# Side-chain swaps in a nanobody against a TusA family protein

The nanobody covered a largely helical surface of a TusA family sulfurtransferase from Gammaproteobacteria, where hydrophobic side chains lie beside polar and charged ones. All structures and binding effects described here were computed, and none was observed experimentally.

Target: MSAPIREFDVSGVAAPFYVLRAKQVLDQMAVGQILALTTDAPHAPREIRSLVEHLGHQLVSGEATGGSHRFMIRRL

Starting nanobody: QVQLVESGGGLVQPGGSLRLSCAASGFKDDSILSGWFRQDPGKEREFVAALSSFPSIQAYADSVKGRFTISRDNAKNTLYLQMNNPKPEDTAVYYCARLRRLPRGGFSPESFYWGQGTQVTVSS

Predicted complex (target, then binder):
């Protein structure tokens, strides 16, 4: 079985708070688990990439649709 | 013992400028998140601006965006709020805030260390 996906929707939460919430969830996850993060923060691609690189995790994918962003982040 | 001390408040004319300072002492670690809130009598504290450390992100309430700037001098362990083009509706007690630790749930006033506040009055 692949690692379970943890869904986390932080739409309506502005930067930097949504980034800190994402960090909090990632810190609680087991190595290899994937976080599916949803946010409507306008600069989310840059901010999430920066967070993931700083923490040493993996940004698996990112998609944008209609002002919303969805990221798949692997906890390393 | 940790402490946050605000200074720089006072009376300012519309269109002028004022810089608030928040000196931090007694903290062993760098701040994850610091910010400014403000409060009118009888109302809840209102978010004004925040500065995170990693990633480094500045954030502003819509009502102050483009007019206020948050910054930090790490050598002095001091957080600033530069208030340009203030308006009468910016009149409030301004509080410095520093995140204690990331809470398990949502953020609440108990999630932060607070200063005692500094009054800013923008004349009409």
């Amino acid at each position: 079985m692949s690692a379970p996906i943890r869904e986390f929707d932080v739409s309506g939460v502005a930067a930097p708070f949504y980034v800190l919430r994402a960090k909090q969830v990632l810190d609680q996850m087991a190595v290899g688990q994937i976080l599916a993060l949803t946010t409507d923060a306008p600069h989310a691609p840059r901010e999430i990439r920066s967070l993931v690189e700083h923490l040493g995790h993996q940004l698996v994918s990112g998609e944008a649709t209609g002002g919303s962003h969805r990221f798949m982040i692997r906890r390393l | 013992q940790v402490q946050l001390v605000e200074s720089g408040g006072g009376l300012v004319q519309p269109g002028g400028s004022l810089r608030l300072s928040c000196a931090a002492s007694g903290f062993k670690d760098d701040s994850i998140l610091s910010g400014w809130f403000r409060q009118d009598p009888g109302k809840e504290r209102e978010f004004v601006a925040a500065l995170s450390s990693f990633p480094s992100i500045q954030a502003y309430a819509d009502s102050v965006k483009g007019r206020f700037t948050i910054s930090r001098d790490n050598a002095k362990n001091t957080l600033y709020l530069q208030m340009n083009n203030p308006k009468p509706e910016d009149t409030a007690v301004y509080y410095c805030a520093r995140l204690r630790r990331l809470p398990r749930g949502g953020f609440s006033p108990e999630s932060f260390y607070w200063g005692q506040g500094t009054q800013v009055t923008v004349s009409s």

Residues are numbered sequentially along each chain, without an antibody numbering scheme. At the start, the binder's CDR1 lay against target F17 and L20, CDR2 reached from target P16 to H54, and the CDR3 backbone hydrogen-bonded to target R21 and Q24. Every swap was made in the binder, on the best design so far, called the parent sequence.

## 1. I57V

Relative to the parent sequence, I57V was predicted to bind worse. In CDR2, I57 had rested against target P16, V19 and E47, whereas the variant could not be placed reliably. Valine is one carbon shorter and may have lacked the reach to fill this site.

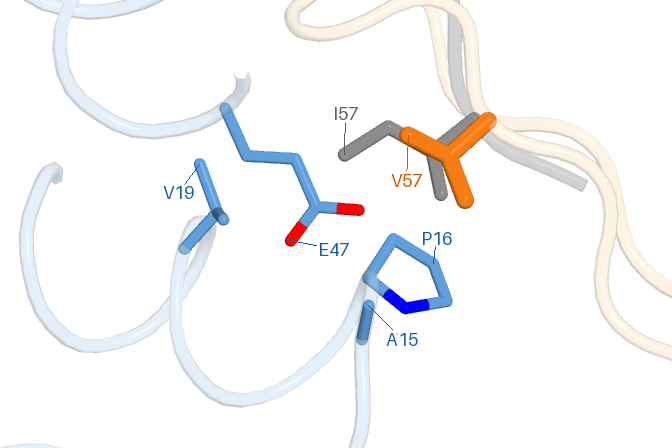
I57V with target A15, P16, V19 and E47, showing the old side chain in gray, the new one in orange and target residues in blue. Here and below, any dashes link polar atoms that lie close in one sampled model; the text goes by what most predictions agree on, which may be fewer bonds.

## 2. F54I

The computed verdict on F54I was essentially unchanged binding. This CDR2 phenylalanine had contacted target K23 and H54, and isoleucine retained only the histidine. An aromatic ring therefore seemed dispensable here in the starting arrangement.

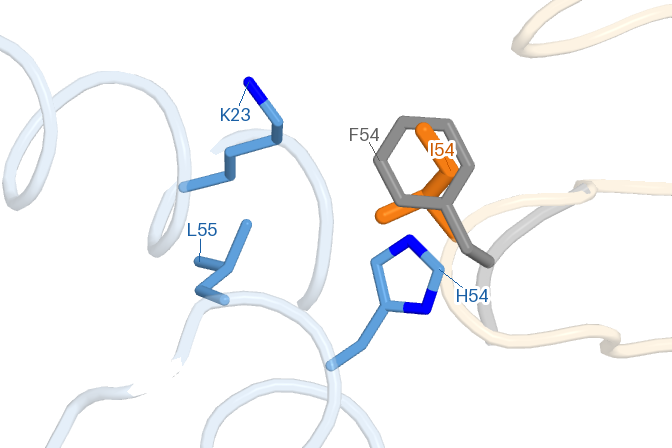
F54I beside target K23, H54 and L55.

## 3. A50S

The A50S variant was predicted to bind less strongly than the parent sequence. Binder A50, in CDR2, had sat against target P16, but modelling gave no dependable complex with serine. A hydroxyl may be costly beside a proline ring, which offers no hydrogen-bonding partner.

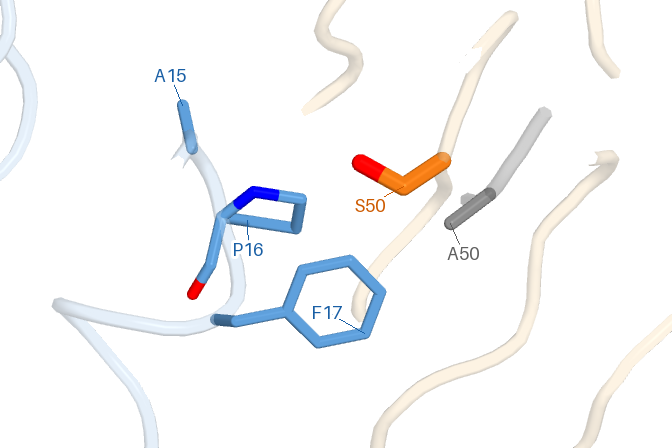
A50S with target A15, P16 and F17.

## 4. I32Y

Compared with the parent sequence, I32Y was expected to bind worse. The CDR1 isoleucine had made a hydrophobic contact with target L20, and the variant's position remained uncertain. The larger, more polar tyrosine may have fitted this spot poorly.

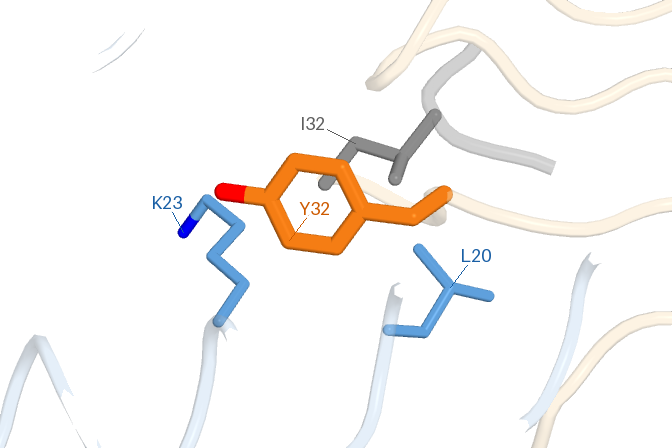
I32Y near target L20 and K23.

## 5. F54W+P55F+A59V+F107I

The prediction for F54W+P55F+A59V+F107I was reduced binding. In CDR2, F54 had met target K23 and H54, P55 had met V19, S50 and L51, and A59 had grazed A15 and P16. In CDR3, F107 had lain against target F17.

No reliable arrangement emerged for the variant. Enlarging three CDR2 side chains could have crowded the interface, but no single swap could be blamed.

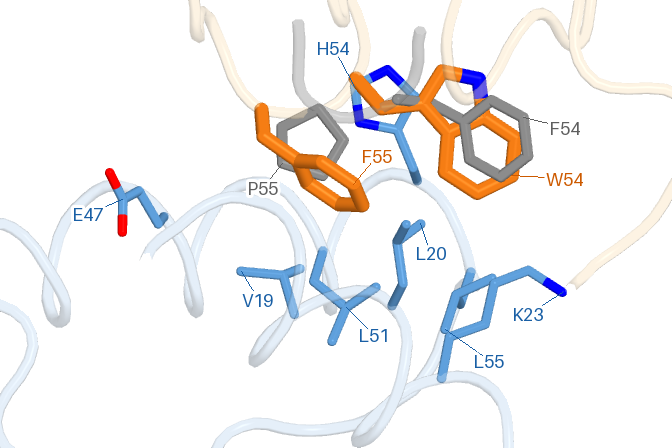
P55F and F54W with target V19, L20, K23, E47, L51, H54 and L55.

## 6. S52L+R100V+G105D+G106S

The S52L+R100V+G105D+G106S variant was predicted to bind more strongly than the parent sequence. In CDR2, serine 52 had reached only target P16, while leucine also covered V19 and L20. In CDR3, position 100 made no persistent target contact with either side chain. Position 105 exchanged a backbone hydrogen bond to target R21 for a glancing contact, and position 106 went from brushing R21 to brushing F17.

The binder shifted, bringing its L33 onto target P16 and its P103 onto F17. Greater hydrophobic coverage by leucine was a plausible contributor, although its effect was not isolated. All four swaps were carried forward.

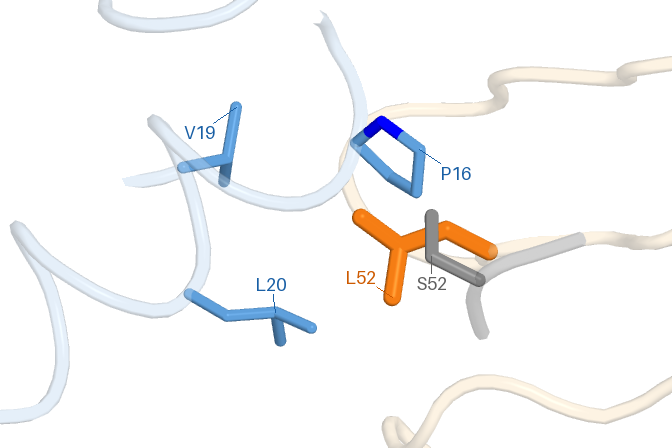
S52L against target P16, V19 and L20.

## 7. S31G

Relative to the new parent sequence, S31G was predicted to bind worse. Serine, in CDR1, had only grazed target H54, and glycine made no lasting contact. Binder F54 gained target K23, while binder L102 lost Q24. These small changes did not clearly explain the result, though glycine may have loosened the loop.

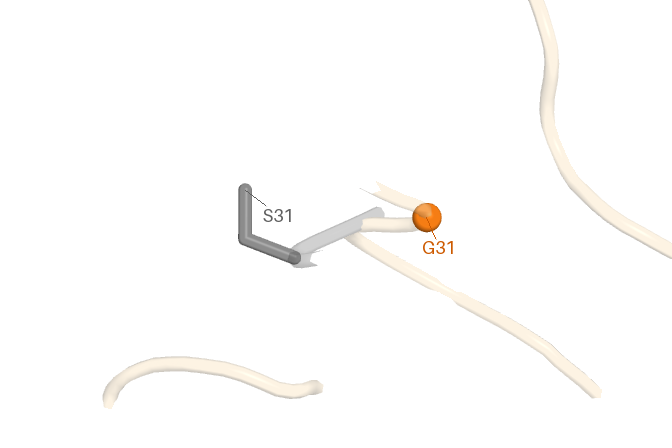
S31G, with the old binder overlaid on the new pose and no target residue near enough to draw.

## 8. L102S

The computed verdict on L102S was reduced binding. The CDR3 leucine had lain across target L20, R21 and Q24, whereas serine held no consistent contact. The binder moved, its P103 left target F17, and the backbone hydrogen bonds from P103 and R104 to target R21 disappeared. Leucine's nonpolar bulk apparently helped seat the loop.

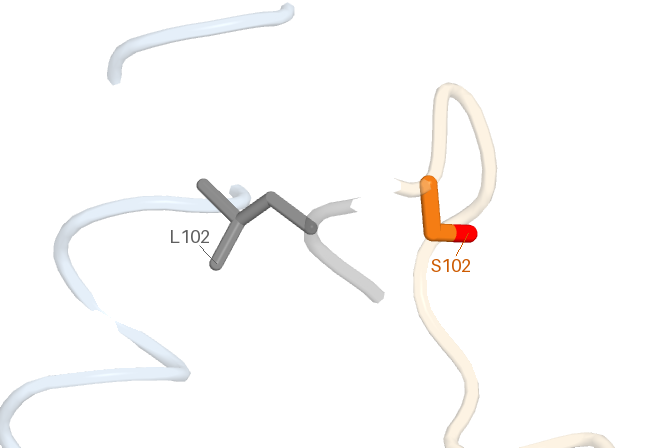
L102S, with the old binder superposed on the new pose and no target residue within drawing range.

## 9. I57V

Assessed again in this background, I57V was predicted to bind less strongly than the parent sequence. I57 now contacted target A15, P16 and E47, and shortening it once more left the complex poorly defined. The repeat suggested that this position needed more reach than valine offers.

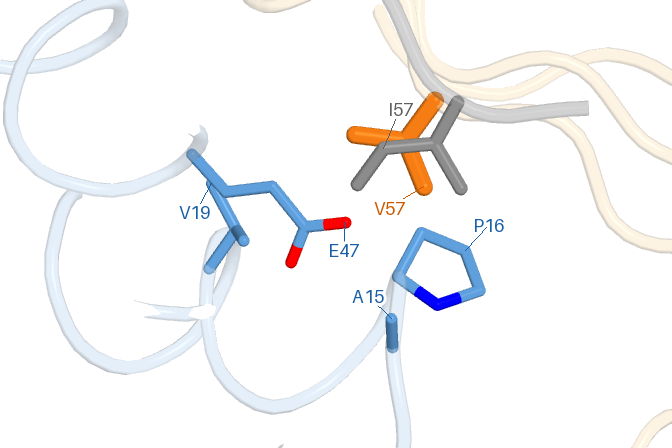
I57V alongside target A15, P16, V19 and E47.

## 10. L33M

Relative to the parent sequence, L33M was expected to bind about the same. In CDR1, leucine had contacted target P16 and L20, while methionine met F17 instead. As the binder shifted, its F47 gained target F17, A59 gained P16, and L102 traded R21 for K23, but I57 lost A15 and P16. Gains and losses apparently balanced, and leucine was retained.

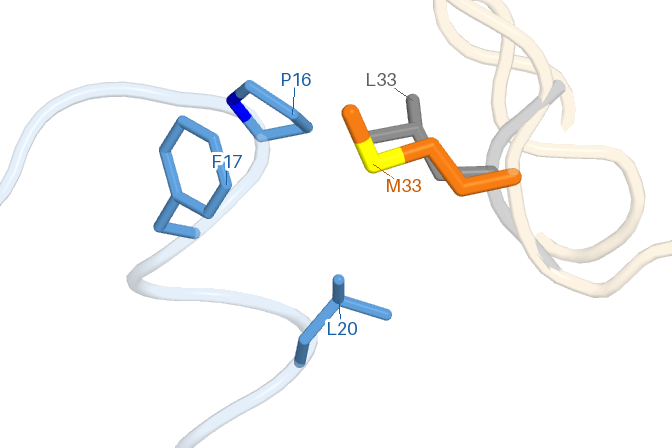
L33M with target P16, F17 and L20.

## 11. P55V

The prediction for P55V was improved binding. This CDR2 proline had rested on target V19, E47 and L51, whereas valine lay against S50 and H54. The binder repositioned so that its F47 met target F17, A50 met P16 and F54 met L20. Binder L33 lost target P16, and I57 lost A15 and P16.

Removing proline's backbone constraint while keeping a compact nonpolar side chain may have let the loop settle more favorably. P55V joined the parent sequence.

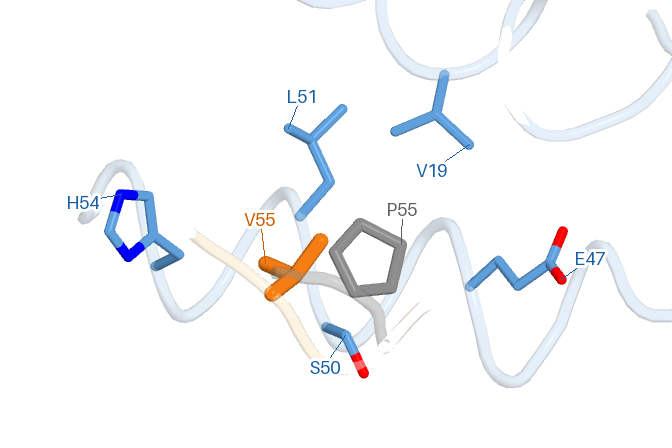
P55V among target V19, E47, S50, L51 and H54.

## 12. V55Q+A59D+P103Y+R104E

The V55Q+A59D+P103Y+R104E variant was predicted to bind far less strongly than the parent sequence. In CDR2, V55 had contacted target S50 and H54, and A59 had contacted A15. In CDR3, the P103 backbone had hydrogen-bonded to target Q24, while R104 had skimmed Q24 and Q28.

The variant could not be positioned with confidence. An aspartate beside the nonpolar target A15 may have been costly to bury, but the four effects were inseparable.

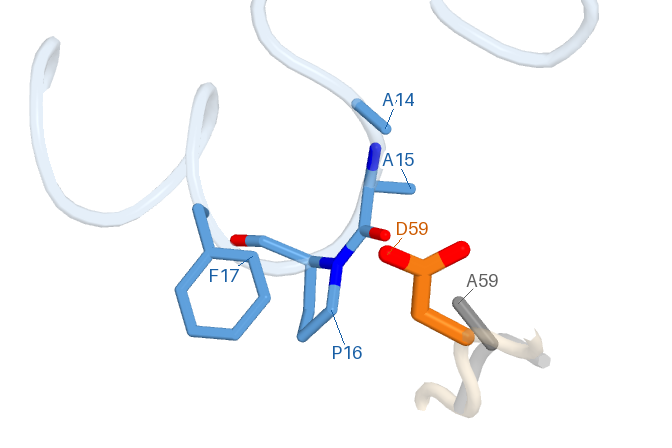
A59D near target A14, A15, P16 and F17, with the variant overlaid on the earlier design's pose.

## 13. L102S

Against this parent sequence, L102S was predicted to bind far worse. Leucine had covered target L20, K23 and Q24, whereas serine formed a hydrogen bond to Q24. Binder I57 regained target P16, but F47 lost F17, F54 lost L20 and A59 lost A15. As in design 8, the hydrophobic side chain seemed important, and a new hydrogen bond did not compensate for its removal.

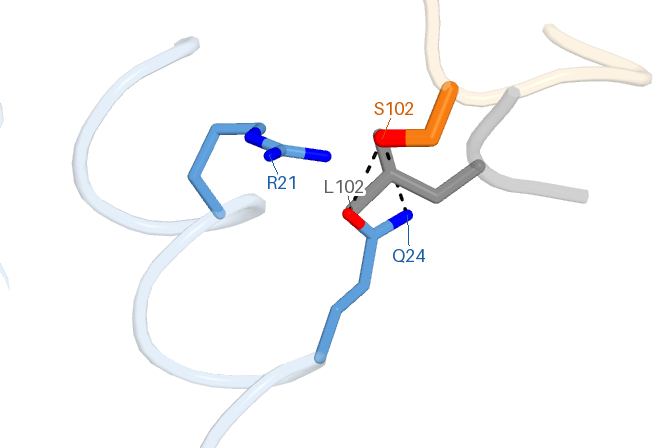
L102S with target R21 and Q24, the old binder laid over the new pose.

## 14. I57Y

The computed verdict on I57Y was improved binding. Isoleucine had contacted target V19 and E47, while tyrosine lay along R46, E47 and S50. Its long, flat ring and polar tip plausibly suited these polar residues, consistent with the shorter valine faring worse.

The backbone of binder S53 gained a hydrogen bond to target H54, F54 reached V19 and V55 reached L51. Binder L33 lost its packing against target F17 and L20, and A50 lost P16. I57Y was carried forward.

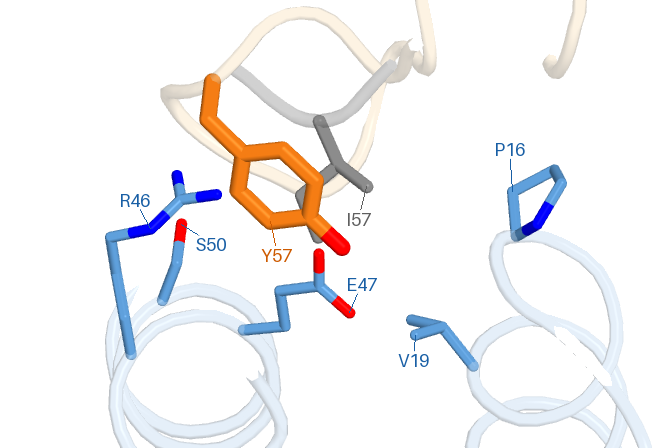
I57Y with target P16, V19, R46, E47 and S50.

## 15. L33I

The L33I variant was predicted to bind much less strongly than the parent sequence. Leucine had only brushed target L20, and isoleucine pressed against it more fully, while binder L102 lost target K23. These contacts did not account for so large a drop. Because methionine had been tolerated earlier, branching next to the backbone may have been the difficulty.

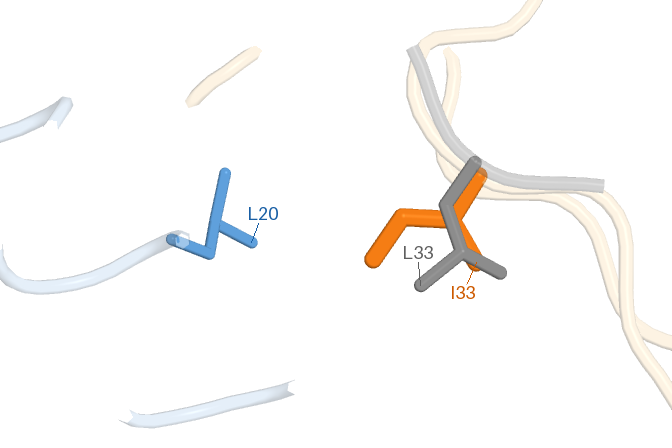
L33I beside target L20.

## 16. S53I

Relative to the parent sequence, S53I was expected to bind far worse. The backbone of this CDR2 serine had hydrogen-bonded to target H54, and no trustworthy placement was found with isoleucine. Although the bond did not involve the serine side chain, a bulky, branched replacement may have distorted the loop that presented it.

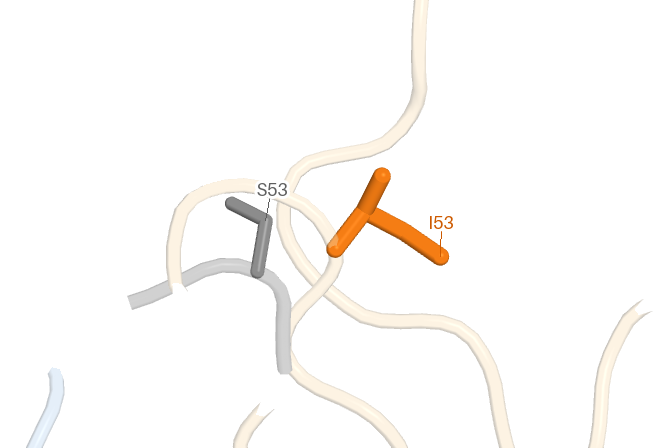
S53I, with no target residue close enough to be shown.

## 17. D29L+Y57V+D105G+S106G

The prediction for D29L+Y57V+D105G+S106G was greatly reduced binding. Position 29, in CDR1, had no stable target contact before or after. Position 57 moved from target R46, E47 and S50 to A15, P16 and E47. In CDR3, position 105 lost its backbone hydrogen bond to target Q24, and the faint contacts of position 106 moved from R21 and Q24 to F17.

The binder shifted, and its L33 gained target P16, F17 and L20. However, binder F37 lost target F17, F47 lost P16, and S53 lost its bond to H54. The result agreed with the earlier valine variants at position 57, although the other swaps may have contributed.

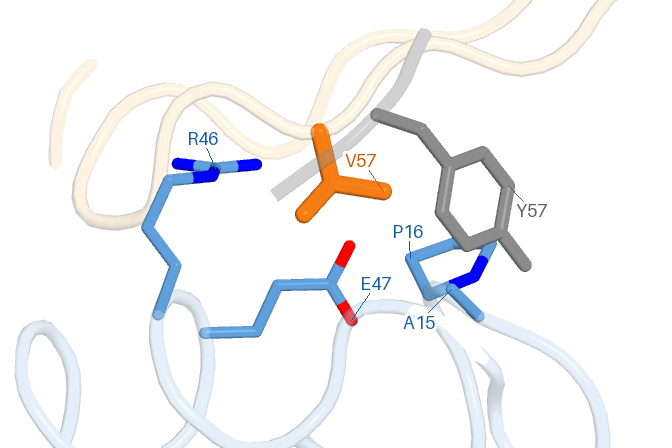
Y57V with target A15, P16, R46 and E47, the old binder superposed on the new pose.

## 18. L33I+F54Y+V55I+Y57P

The L33I+F54Y+V55I+Y57P variant was predicted to bind far less strongly than the parent sequence, and its placement was unresolved. Binder L33 had grazed target L20, F54 had nestled among V19, L20, K23 and L51, V55 had met S50 and L51, and Y57 had covered R46, E47 and S50. L33I alone had already caused a large predicted loss, so the cost of the three CDR2 swaps remained unknown.

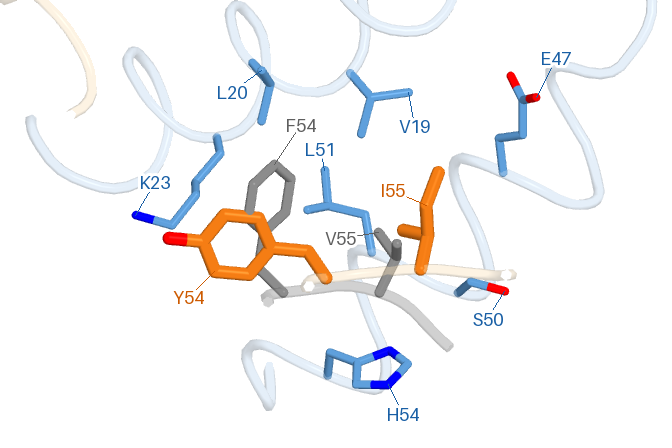
F54Y and V55I with target V19, L20, K23, E47, S50, L51 and H54.

## The best design and the target's preferences

Design 14 was the best overall, carrying S52L+P55V+I57Y+R100V+G105D+G106S. It was predicted to bind far better than the starting nanobody, with moderate confidence in the modelled interface.

Final nanobody: QVQLVESGGGLVQPGGSLRLSCAASGFKDDSILSGWFRQDPGKEREFVAALLSFVSYQAYADSVKGRFTISRDNAKNTLYLQMNNPKPEDTAVYYCARLVRLPRDSFSPESFYWGQGTQVTVSS

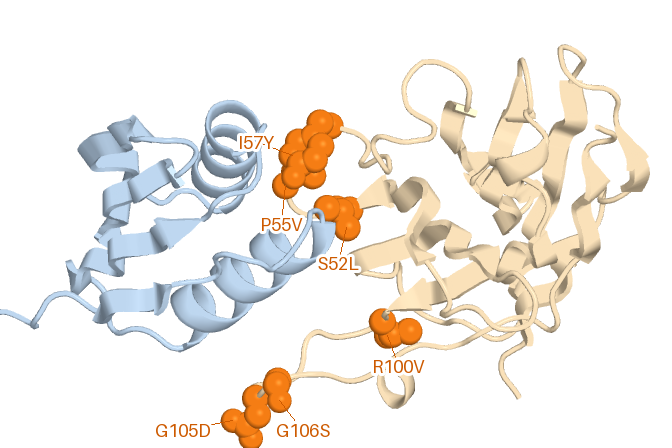
The final complex, with the target in pale blue, the binder in pale orange and side chains that differ from the start as orange spheres.

The predictions favored hydrophobic coverage of target P16, F17, V19, L20 and L51, supplied by binder framework residues F37 and F47, CDR2 residues F54 and V55, and CDR3 residues L99, L102 and F107. Hydrogen bonds bordered this patch, mostly from the binder's backbone: S53 to target H54, S56 to S50, P103 and D105 to Q24, and R104 to Q28. Binder K65 lay near the like-charged target R46, a possible repulsion that went untested.

Single swaps gave the clearest support to a large aromatic at binder position 57, valine over proline at 55, leucine over serine at 102, and serine over isoleucine at 53. Leucine at 52 was favored only as part of a group. The predictions argued against valine at 57 and isoleucine at 33 and, in earlier backgrounds, against glycine at 31, tyrosine at 32 and serine at 50. Overall, they favored nonpolar side chains fitted to the central patch and a tyrosine reaching its polar edge.